# Learning a Binding Surface One Change at a Time

The target is a pyridoxamine 5'-phosphate oxidase N-terminal domain-containing protein from Puniceicoccales.

Target sequence: MIQLPQEILEAWEVRDPVAVFTTVDGDGVPNTIYVSMCALRADGRILIGDVHFSKTFDNLQAGRPEVAFLFFAKDHSAYQLKGQVRYASEGPLFEEGQCLAKPEFRLKGVVEIQITQAYKGSEQLGL

Starting binder sequence: GSPPKLSDEEFPAALEEKYREAEAAQKANGGQAILYPFELDGEPYAIFVSENGDMALIDLSQQQ

The two are predicted to dock like this:
């Protein structure tokens, strides 16, 4: 378990709800989307709800496990979290992630990111 | 009072229609990435559609 710096935890609480999520295919080609159904779990992992991922879904199934997650705090500071991803469409992670969205959105899956690097702008933060 | 919100069955169907509309709009826009804004039950949303057809629902009603 990686403990995130308190600065990141505080920024999360006042973040713009729209974030940027980047996945990578098997050839190393990135795909970037906006996401909003996100949570920061107490163990420092990010959860993201999947309703209609397409290329991002392909990357999560057959691409490389490295991902990036970019969010903005209220003061416009940008935070980039890099890490390793897994995806579940059933089981404990999937059930845990049902709270990410209104039930009527009918999540298809849940992304979990284990954070290994963090940045505030160009500055790498200690993990 | 106020008209009732979409039912649990109606909301997913309405949302699926918005995905189809967003996909069609992206194709009509030359296949370029777009944000497709809409409202359901008076709440603001958008669907991001990438050049590769990847879609993500954005719930704009959440302010933090």
């Amino acid at each position: 378990m990686i403990q995130l710096p308190q600065e990141i935890l505080e920024a999360w609480e006042v973040r713009d709800p729209v974030a940027v999520f980047t996945t990578v295919d098997g050839d190393g080609v990135p795909n970037t989307i906006y996401v909003s159904m996100c949570a920061l779990r107490a163990d420092g992992r990010i959860l993201i709800g999947d309703v209609h991922f397409s290329k991002t879904f392909d990357n999560l199934q057959a691409g490389r496990p490295e991902v990036a997650f970019l969010f903005f705090a209220k003061d416009h500071s940008a935070y980039q979290l890099k890490g390793q991803v897994r995806y579940a469409s059933e089981g404990p992670l999937f059930e845990e992630g049902q709270c990410l969205a209104k039930p009527e959105f009918r999540l298809k899956g849940v992304v979990e990111i284990q954070i290994t690097q963090a940045y505030k702008g160009s500055e790498q933060l200690g993990l | 009072g106020s008209p009732p919100k979409l039912s649990d069955e109606e909301f997913p169907a309405a949302l699926e229609e918005k995905y189809r509309e967003a996909e069609a709009a992206q194709k009509a826009n030359g296949g370029q990435a777009i944000l497709y804004p809409f409202e359901l039950d008076g709440e603001p949303y958008a669907i991001f559609v990438s050049e590769n057809g990847d879609m993500a629902l954005i719930d704009l009603s959440q302010q933090q």

Everything below, structures and outcomes alike, was computed by a structure prediction model, and no experiment has tested it.

## Round 1: M55->V and I58->L

The starting binder is the first reference, the design each new version is compared with. Both changes fall on the binder's third strand and swap one hydrophobic side chain for another. The model has no placement of this binder that it trusts, so what M55 and I58 touch is unknown. Would you label the double variant a gain, a loss or neutral for binding?

Neutral, by prediction. The new version has no trustworthy placement either, so there are no contacts to reason from. A likely reason is that these swaps barely alter chemical character. The reference stays as it was.

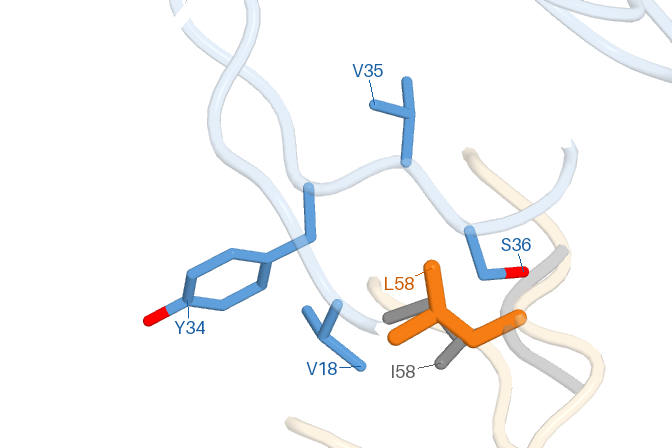
Close-up of I58->L, with the old side chain in gray, the new one in orange and the target's V18, Y34, V35 and S36 in blue. Throughout, dashed lines are the polar contacts of just the one model drawn; only those that persist from model to model count as bonds in the text.

## Round 2: P12->H and G53->L

P12 lies in the binder's first helix and G53 in its third strand. Their contacts in the reference are still unknown, though glycine has no side chain to offer in any case. For binding to the target, is this pair an upgrade or a downgrade?

An upgrade, the model predicts. H12 now rests against the target's R106, while L53 makes only slight contact with H52 and S54. Histidine may help by bringing a polar ring to R106, and leucine by adding hydrophobic surface, but the pair was tested together and the credit can't be divided. Both changes carry forward in the new reference.

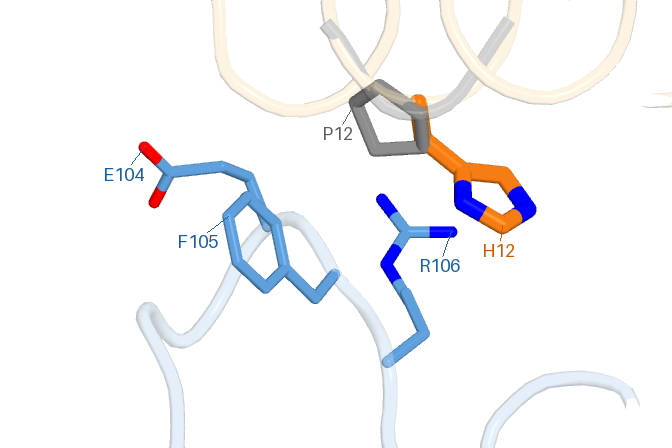
Close-up of P12->H, with the target's E104, F105 and R106.

## Round 3: L15->I and Y19->Q

Both residues sit on the first helix. In the reference, L15 lies against the target's F105, and Y19 covers V51 and H52. Suppose a supervisor asks you to check: is the version with I15 and Q19 a better binder than the reference?

No, it is predicted to be a poorer one. The model loses its confident placement, so neither new residue has a contact that can be relied on. Glutamine has no aromatic ring to replace tyrosine's, which may be part of the problem, but the share belonging to L15->I is unknown. The reference stands.

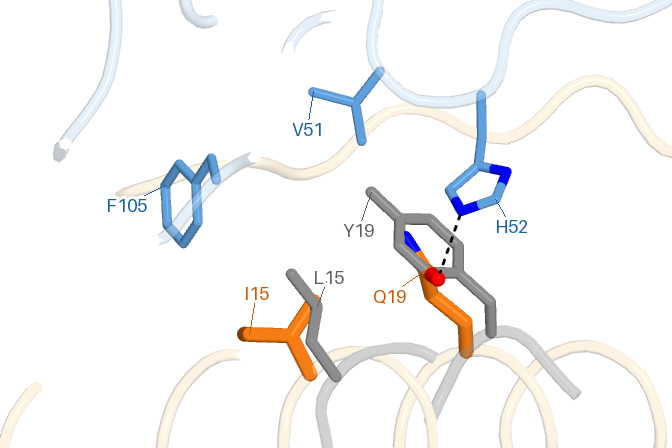
Close-up of Y19->Q and L15->I, with the target's V51, H52 and F105.

## Round 4: E16->D

E16, also on the first helix, hydrogen-bonds to the target's H52. Aspartate keeps the negative charge on a side chain one carbon shorter. Does that improve the binder's affinity for the target?

No, the predicted affinity holds steady. D16 of the binder makes no lasting contact with the target, probably because it is too short to reach. Elsewhere, M55 loses a backbone hydrogen bond with H52 and L57 loses one to S36, while I58 gains contact with Y34. Those losses might suggest a weaker binder, yet the prediction shows no clear drop. The reference keeps E16.

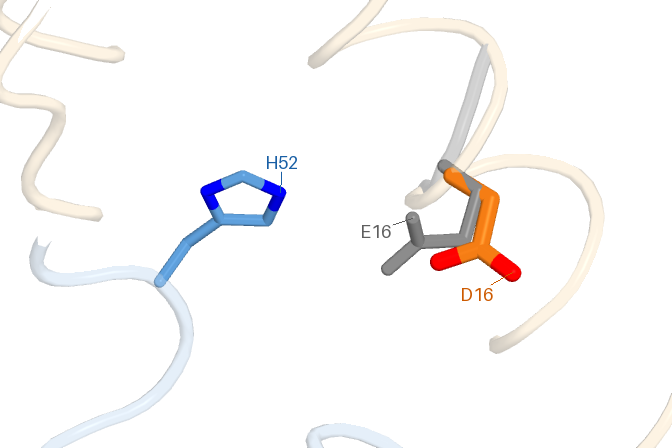
Close-up of E16->D, with the target's H52.

## Round 5: L57->I

L57 sits in the third strand. Its backbone hydrogen-bonds to the target's S36, and its side chain lies against M37 and F105. Isoleucine has the same atoms, branched differently. True or false: this change makes very little difference to binding?

False; binding is predicted to improve. I57 keeps the backbone bond to S36 and the contact with F105, but gives up M37, and the binder's Y45 loses a hydrogen bond to K102. On contacts alone this looks like a step back, so they don't explain the gain. I57 joins the reference.

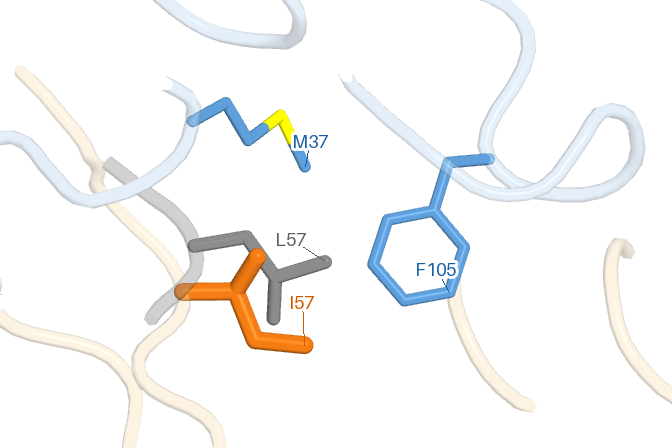
Close-up of L57->I, with the target's M37 and F105.

## Round 6: L53->T

L53, one of the residues introduced in round 2, only grazes the target's H52 and S54. Threonine is smaller and more polar. Does the swap improve binding, or is it a liability?

It's a predicted liability. T53 grazes S54 alone. Y45 and S61 each gain a hydrogen bond to K102, but two backbone hydrogen bonds disappear: N52 to S54, and M55 with H52. The loss of hydrophobic surface at position 53 may contribute. The reference keeps L53.

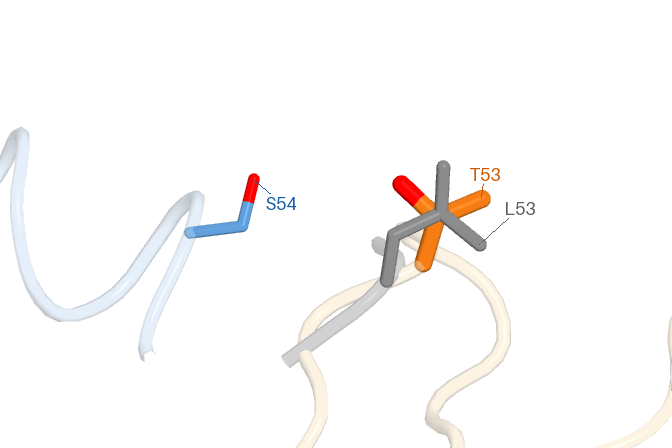
Close-up of L53->T, with the target's S54.

## Round 7: Y19->F and I57->L

Y19 covers the target's V51 and H52. I57 bonds to S36 through its backbone and lies against F105. Phenylalanine is tyrosine without the hydroxyl, and the second change restores the leucine of round 4's reference. Gain, loss or neutral?

A loss, according to the model. Both new residues keep the contacts of the old ones. The differences lie nearby: N52 loses its backbone bond to S54, and M55 loses both its backbone bond and its side-chain contact with H52, while Y45 gains a bond to K102 and I58 touches S36. Since L57->I helped on its own, undoing it could account for the drop, leaving the effect of F19 unresolved. Neither change is kept.

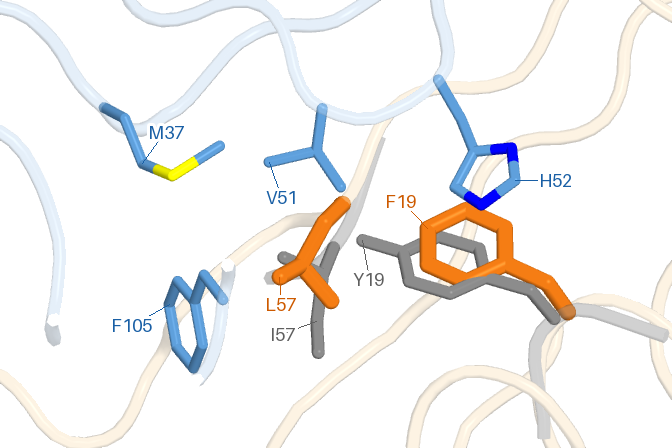
Close-up of I57->L and Y19->F, with the target's M37, V51, H52 and F105.

## Round 8: P3->A and F48->D

P3, in the loop before the first helix, has no lasting contact with the target. F48, on the second strand, lies against Y34. Is replacing them with alanine and aspartate an upgrade or a downgrade?

Neither; the model predicts a sideways move. A3 still touches nothing steadily, and D48 still lies against Y34. Perhaps this spot doesn't depend on a large aromatic side chain, though two small opposing effects could also cancel. The reference is unchanged.

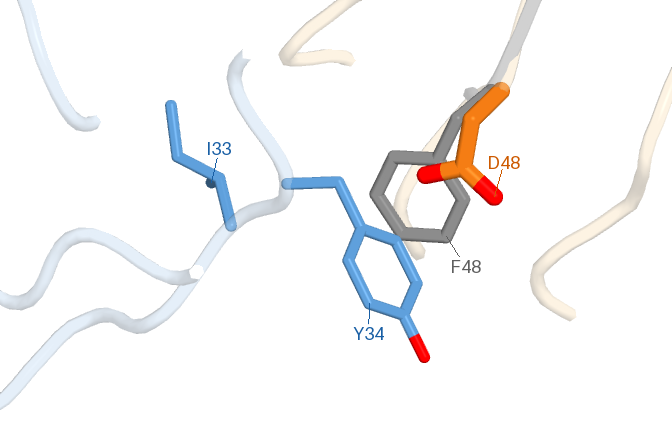
Close-up of F48->D, with the target's I33 and Y34.

## Round 9: I58->R

I58, on the third strand, rests against the target's V18. Arginine is longer and positively charged. Your supervisor is back: is the R58 version a better binder than the reference?

No, a poorer one by prediction. R58 still touches V18, and there are even apparent gains: D54 reaches F53, and D59 forms a salt bridge with K102. A likely reason for the drop is that a charged side chain is a poor partner for hydrophobic V18. I58 stays.

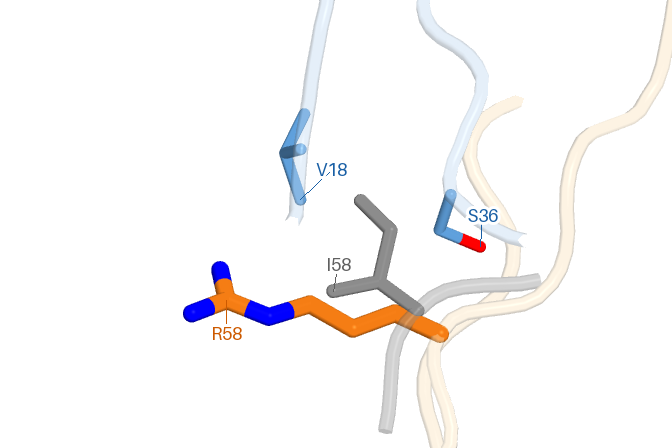
Close-up of I58->R, with the target's V18 and S36.

## Round 10: F48->Q and D54->Y

F48 lies against Y34. D54, on the third strand, is far busier. Its side chain hydrogen-bonds to the target's N31 and T56 and to the backbone of S54, K55 and T56, and it also touches I33. Does changing the pair to Q48 and Y54 improve affinity?

No, predicted affinity drops by a large margin. The model no longer finds a placement it trusts, so no new contacts can be named. Tyrosine is bulky and lacks aspartate's negative charge, so it probably can't replace that bonding network. Q48 was changed at the same time, so its share is unknown. Both changes are dropped.

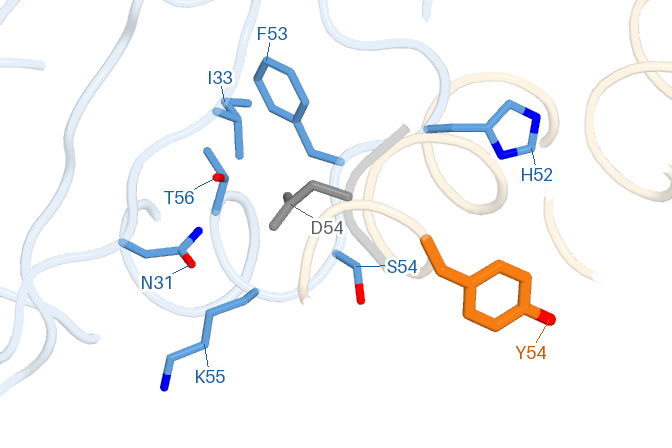
Close-up of D54->Y, the variant laid onto the earlier design's pose, with the target's N31, I33, H52, F53, S54, K55 and T56.

## Round 11: P3->E and H12->R

P3 still has no steady contact. H12 hydrogen-bonds to the backbone of the target's E104 and lies against R106. True or false: putting glutamate and arginine here changes binding very little?

False; binding is predicted to deteriorate. E3 touches nothing steadily. R12 lies against E104, but its positive charge sits close to that of R106, and this repulsion is a plausible cause. P3->E was not tested alone, so some doubt remains. The reference keeps P3 and H12.

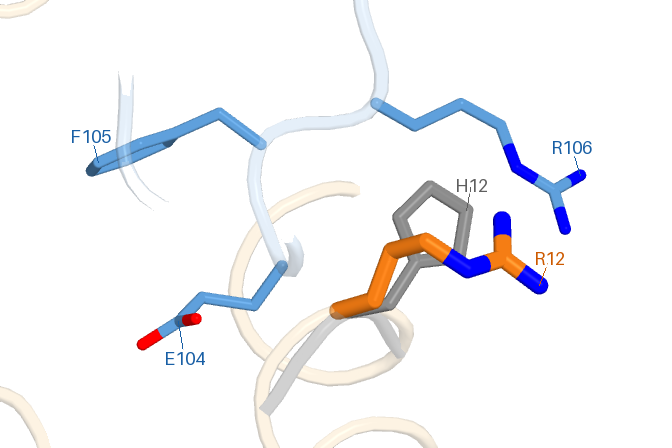
Close-up of H12->R, with the target's E104, F105 and R106.

## Round 12: Y19->S and D54->N

Here Y19 loses its ring, and with it the means to cover V51 and H52, while D54 becomes asparagine, nearly the same size but uncharged. D54 holds the hydrogen-bond network described in round 10. Do these changes improve binding, or are they a liability?

They're a liability, and a large one by prediction. Confidence in the placement is lost again, so the new contacts are unknown. The missing ring and the missing charge may both matter, but the test can't separate them. Y19 and D54 remain.

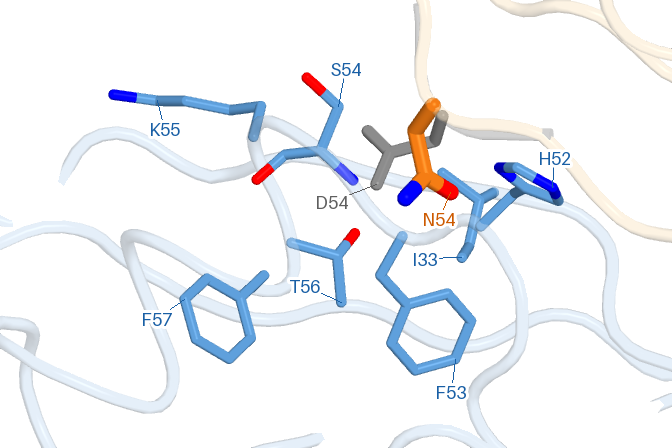
Close-up of D54->N, the variant laid onto the earlier design's pose, with the target's I33, H52, F53, S54, K55, T56 and F57.

## Round 13: M55->I

M55, on the third strand, shares a backbone hydrogen bond with the target's H52 and lies against it. Isoleucine is also hydrophobic, but branched. Gain, loss or neutral?

A loss, the model predicts. Yet I55 keeps both contacts with H52. H12 gains a bond to R106, Y45 gains one to K102, and I57 reaches M37; only N52's backbone bond to S54 disappears. The contacts don't account convincingly for this result. M55 stays.

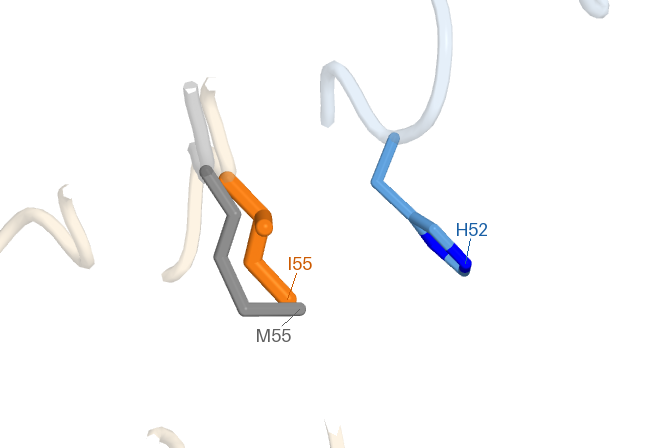
Close-up of M55->I, with the target's H52.

## Round 14: F11->V and A56->K

F11, on the first helix, lies against the target's E104 and F105. A56, on the third strand, lightly touches Y34 and V35. Is the V11 and K56 version an upgrade or a downgrade?

A downgrade, and a steep one by prediction. No trustworthy placement survives, so the new contacts can't be described. A long, charged lysine in place of a small alanine is one plausible culprit, but F11->V came with it. The reference doesn't change.

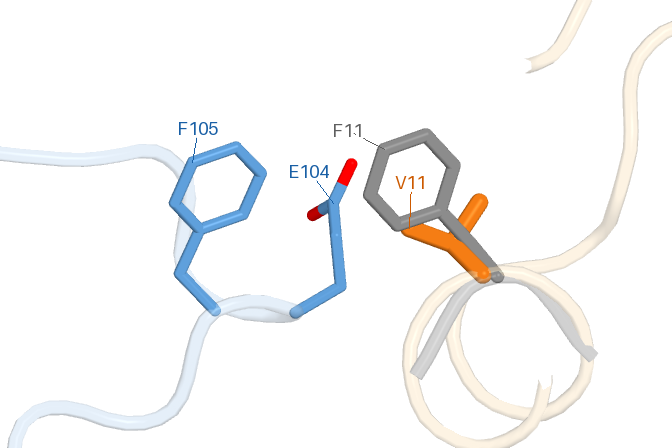
Close-up of F11->V, the variant laid onto the earlier design's pose, with the target's E104 and F105.

## Round 15: Q63->Y

Q63 lies in the loop near the binder's C-terminal end and makes no steady contact with the target. Tyrosine offers a large ring with a hydroxyl. If your supervisor asks whether this is a better binder than the reference, what do you say?

Yes, it's the better binder, according to the prediction. Y63 hydrogen-bonds to the target's D16 and lies against D16 and P17. An idle position has become a working one, probably because the larger aromatic side chain can both bond and cover surface. It was the only change, so the predicted gain belongs to it. Y63 enters the reference.

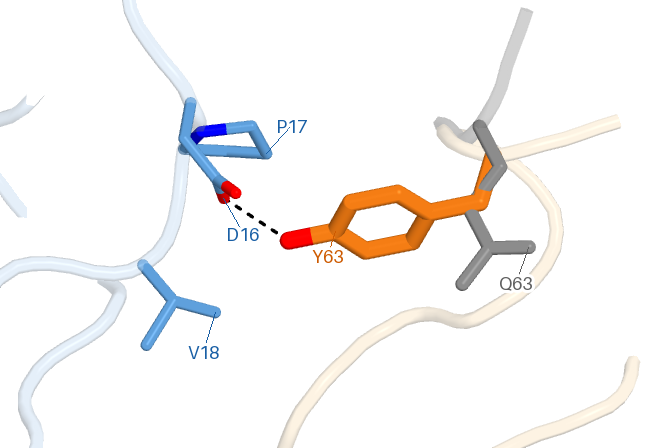
Close-up of Q63->Y, with the target's D16, P17 and V18.

## Round 16: E16->R and Y63->K

The binder's E16 bonds to H52, and its Y63 to the target's D16. The first change reverses a charge, and the second trades a ring for a flexible, positively charged chain. Does the pair improve affinity?

No, predicted affinity falls far. R16 sits close to R106, like charge near like charge, and K63 makes no steady contact. Q62 also loses P17. New contacts from Y45 and D59 to K102, and from F48 to I33, don't make up for it. Repulsion at R106 and the lost tyrosine contacts could both contribute. E16 and Y63 are retained.

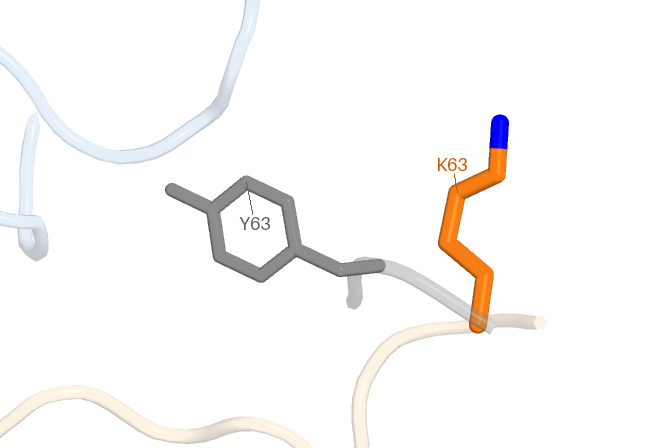
Close-up of Y63->K, the old binder laid onto the new pose, with no target residue close enough to be drawn.

## Round 17: F11->E and I58->Y

F11 lies against E104 and F105, and I58 against V18. True or false: glutamate at 11 and tyrosine at 58 change binding very little?

False; the model predicts weaker binding. Y58 touches more than I58 did: V18, Y34 and S36. E11, however, brings a negative charge close to that of E104 and no longer reaches F105. L15 gains contact with E104 while D8 loses it. Repulsion at E104 is a reasonable suspect, though Y58 can't be cleared. Both changes are dropped.

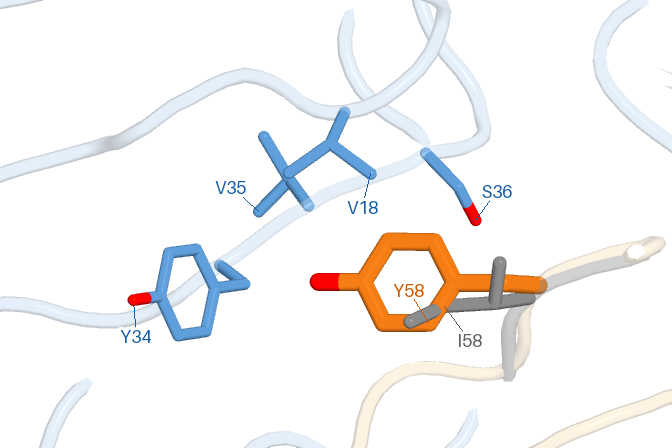
Close-up of I58->Y, with the target's V18, Y34, V35 and S36.

## Round 18: I58->K

Position 58 again, with I58 resting on V18. Lysine is long, flexible and positively charged. Does it improve binding, or is it a liability?

It's a liability, with a large predicted drop. K58 still touches V18, so contact alone isn't enough. As with arginine, the likely problem is a charge set against a hydrophobic neighbor. I58 stays.

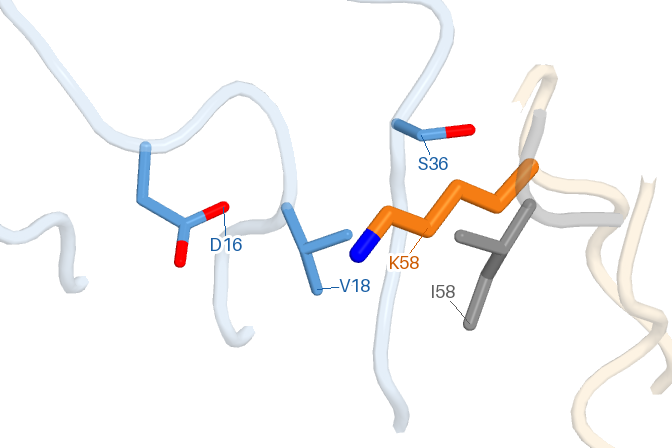
Close-up of I58->K, with the target's D16, V18 and S36.

## Round 19: F11->A and F48->D

F11 lies against E104 and F105, and F48 against Y34. This version trims the first to alanine and brings back the aspartate seen in round 8. Gain, loss or neutral?

A gain, by prediction. A11 still touches E104 but not F105, D48 still lies against Y34, and D8 loses its contact with E104. Fewer contacts, yet a better predicted binder: the contacts don't explain it. F48->D was part of an even result in round 8, which hints that F11->A matters more, but neither was tested alone. Both changes are adopted.

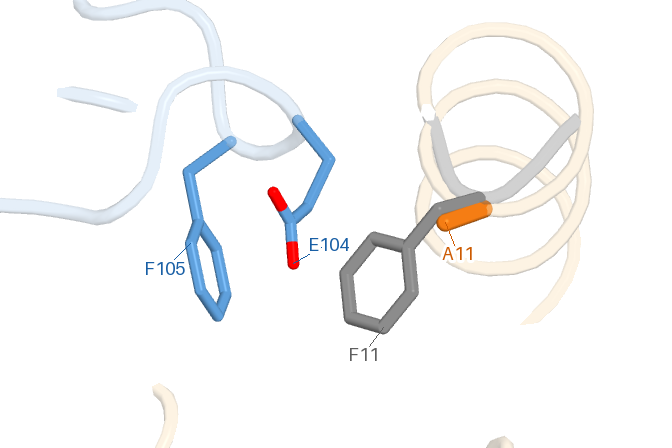
Close-up of F11->A, with the target's E104 and F105.

## The final design

The last reference is the best design overall. It carries F11->A, P12->H, F48->D, G53->L, L57->I and Q63->Y, and is predicted to bind far better than the starting binder, with a confident placement on the target.

Final binder sequence: GSPPKLSDEEAHAALEEKYREAEAAQKANGGQAILYPFELDGEPYAIDVSENLDMAIIDLSQYQ

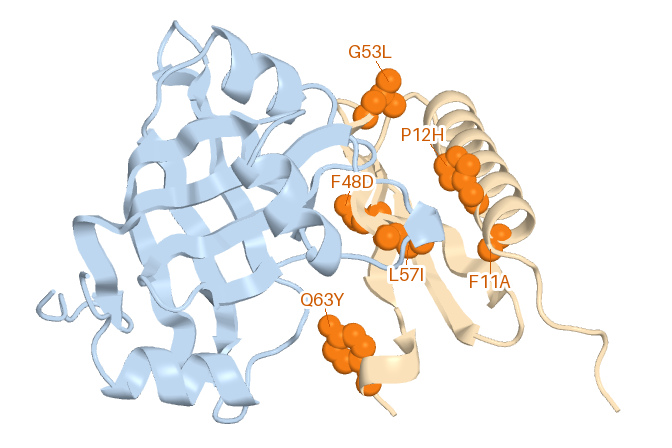
The whole final complex, with the target in pale blue, the binder in pale orange and the side chains that differ from the start as orange spheres.

## What this target wants from a binder

The predictions favor a third strand that lines up with the target through backbone hydrogen bonds and carries D54 at its busiest point. Both replacements for D54 came with large predicted losses, though each had a partner change. Next to it, position 58 favors an uncharged hydrophobic side chain against V18: lysine and arginine each did worse alone. Isoleucine is favored over leucine at 57, and methionine over isoleucine at 55, for reasons the contacts don't show. Leucine is favored over threonine at 53.

On the first helix, the predictions favor an aromatic residue at 19 to cover V51 and H52, with tyrosine the safe choice since phenylalanine was never tested alone. Position 12 favors histidine near E104 and R106. Position 16 tolerates glutamate or aspartate. At 11, small alanine appears in the best design, though its own effect isn't isolated. In the loop near the C-terminal end, tyrosine at 63 is clearly favored for reaching D16 and P17.

What to avoid follows from the target's charges and its hydrophobic patches. Positive side chains near R106, a negative one at position 11 near E104, and lysine at 56 all appeared in versions predicted to be worse, though always alongside another change. Finally, don't judge a change by its number of contacts: some versions kept or gained contacts and were still predicted to bind less well.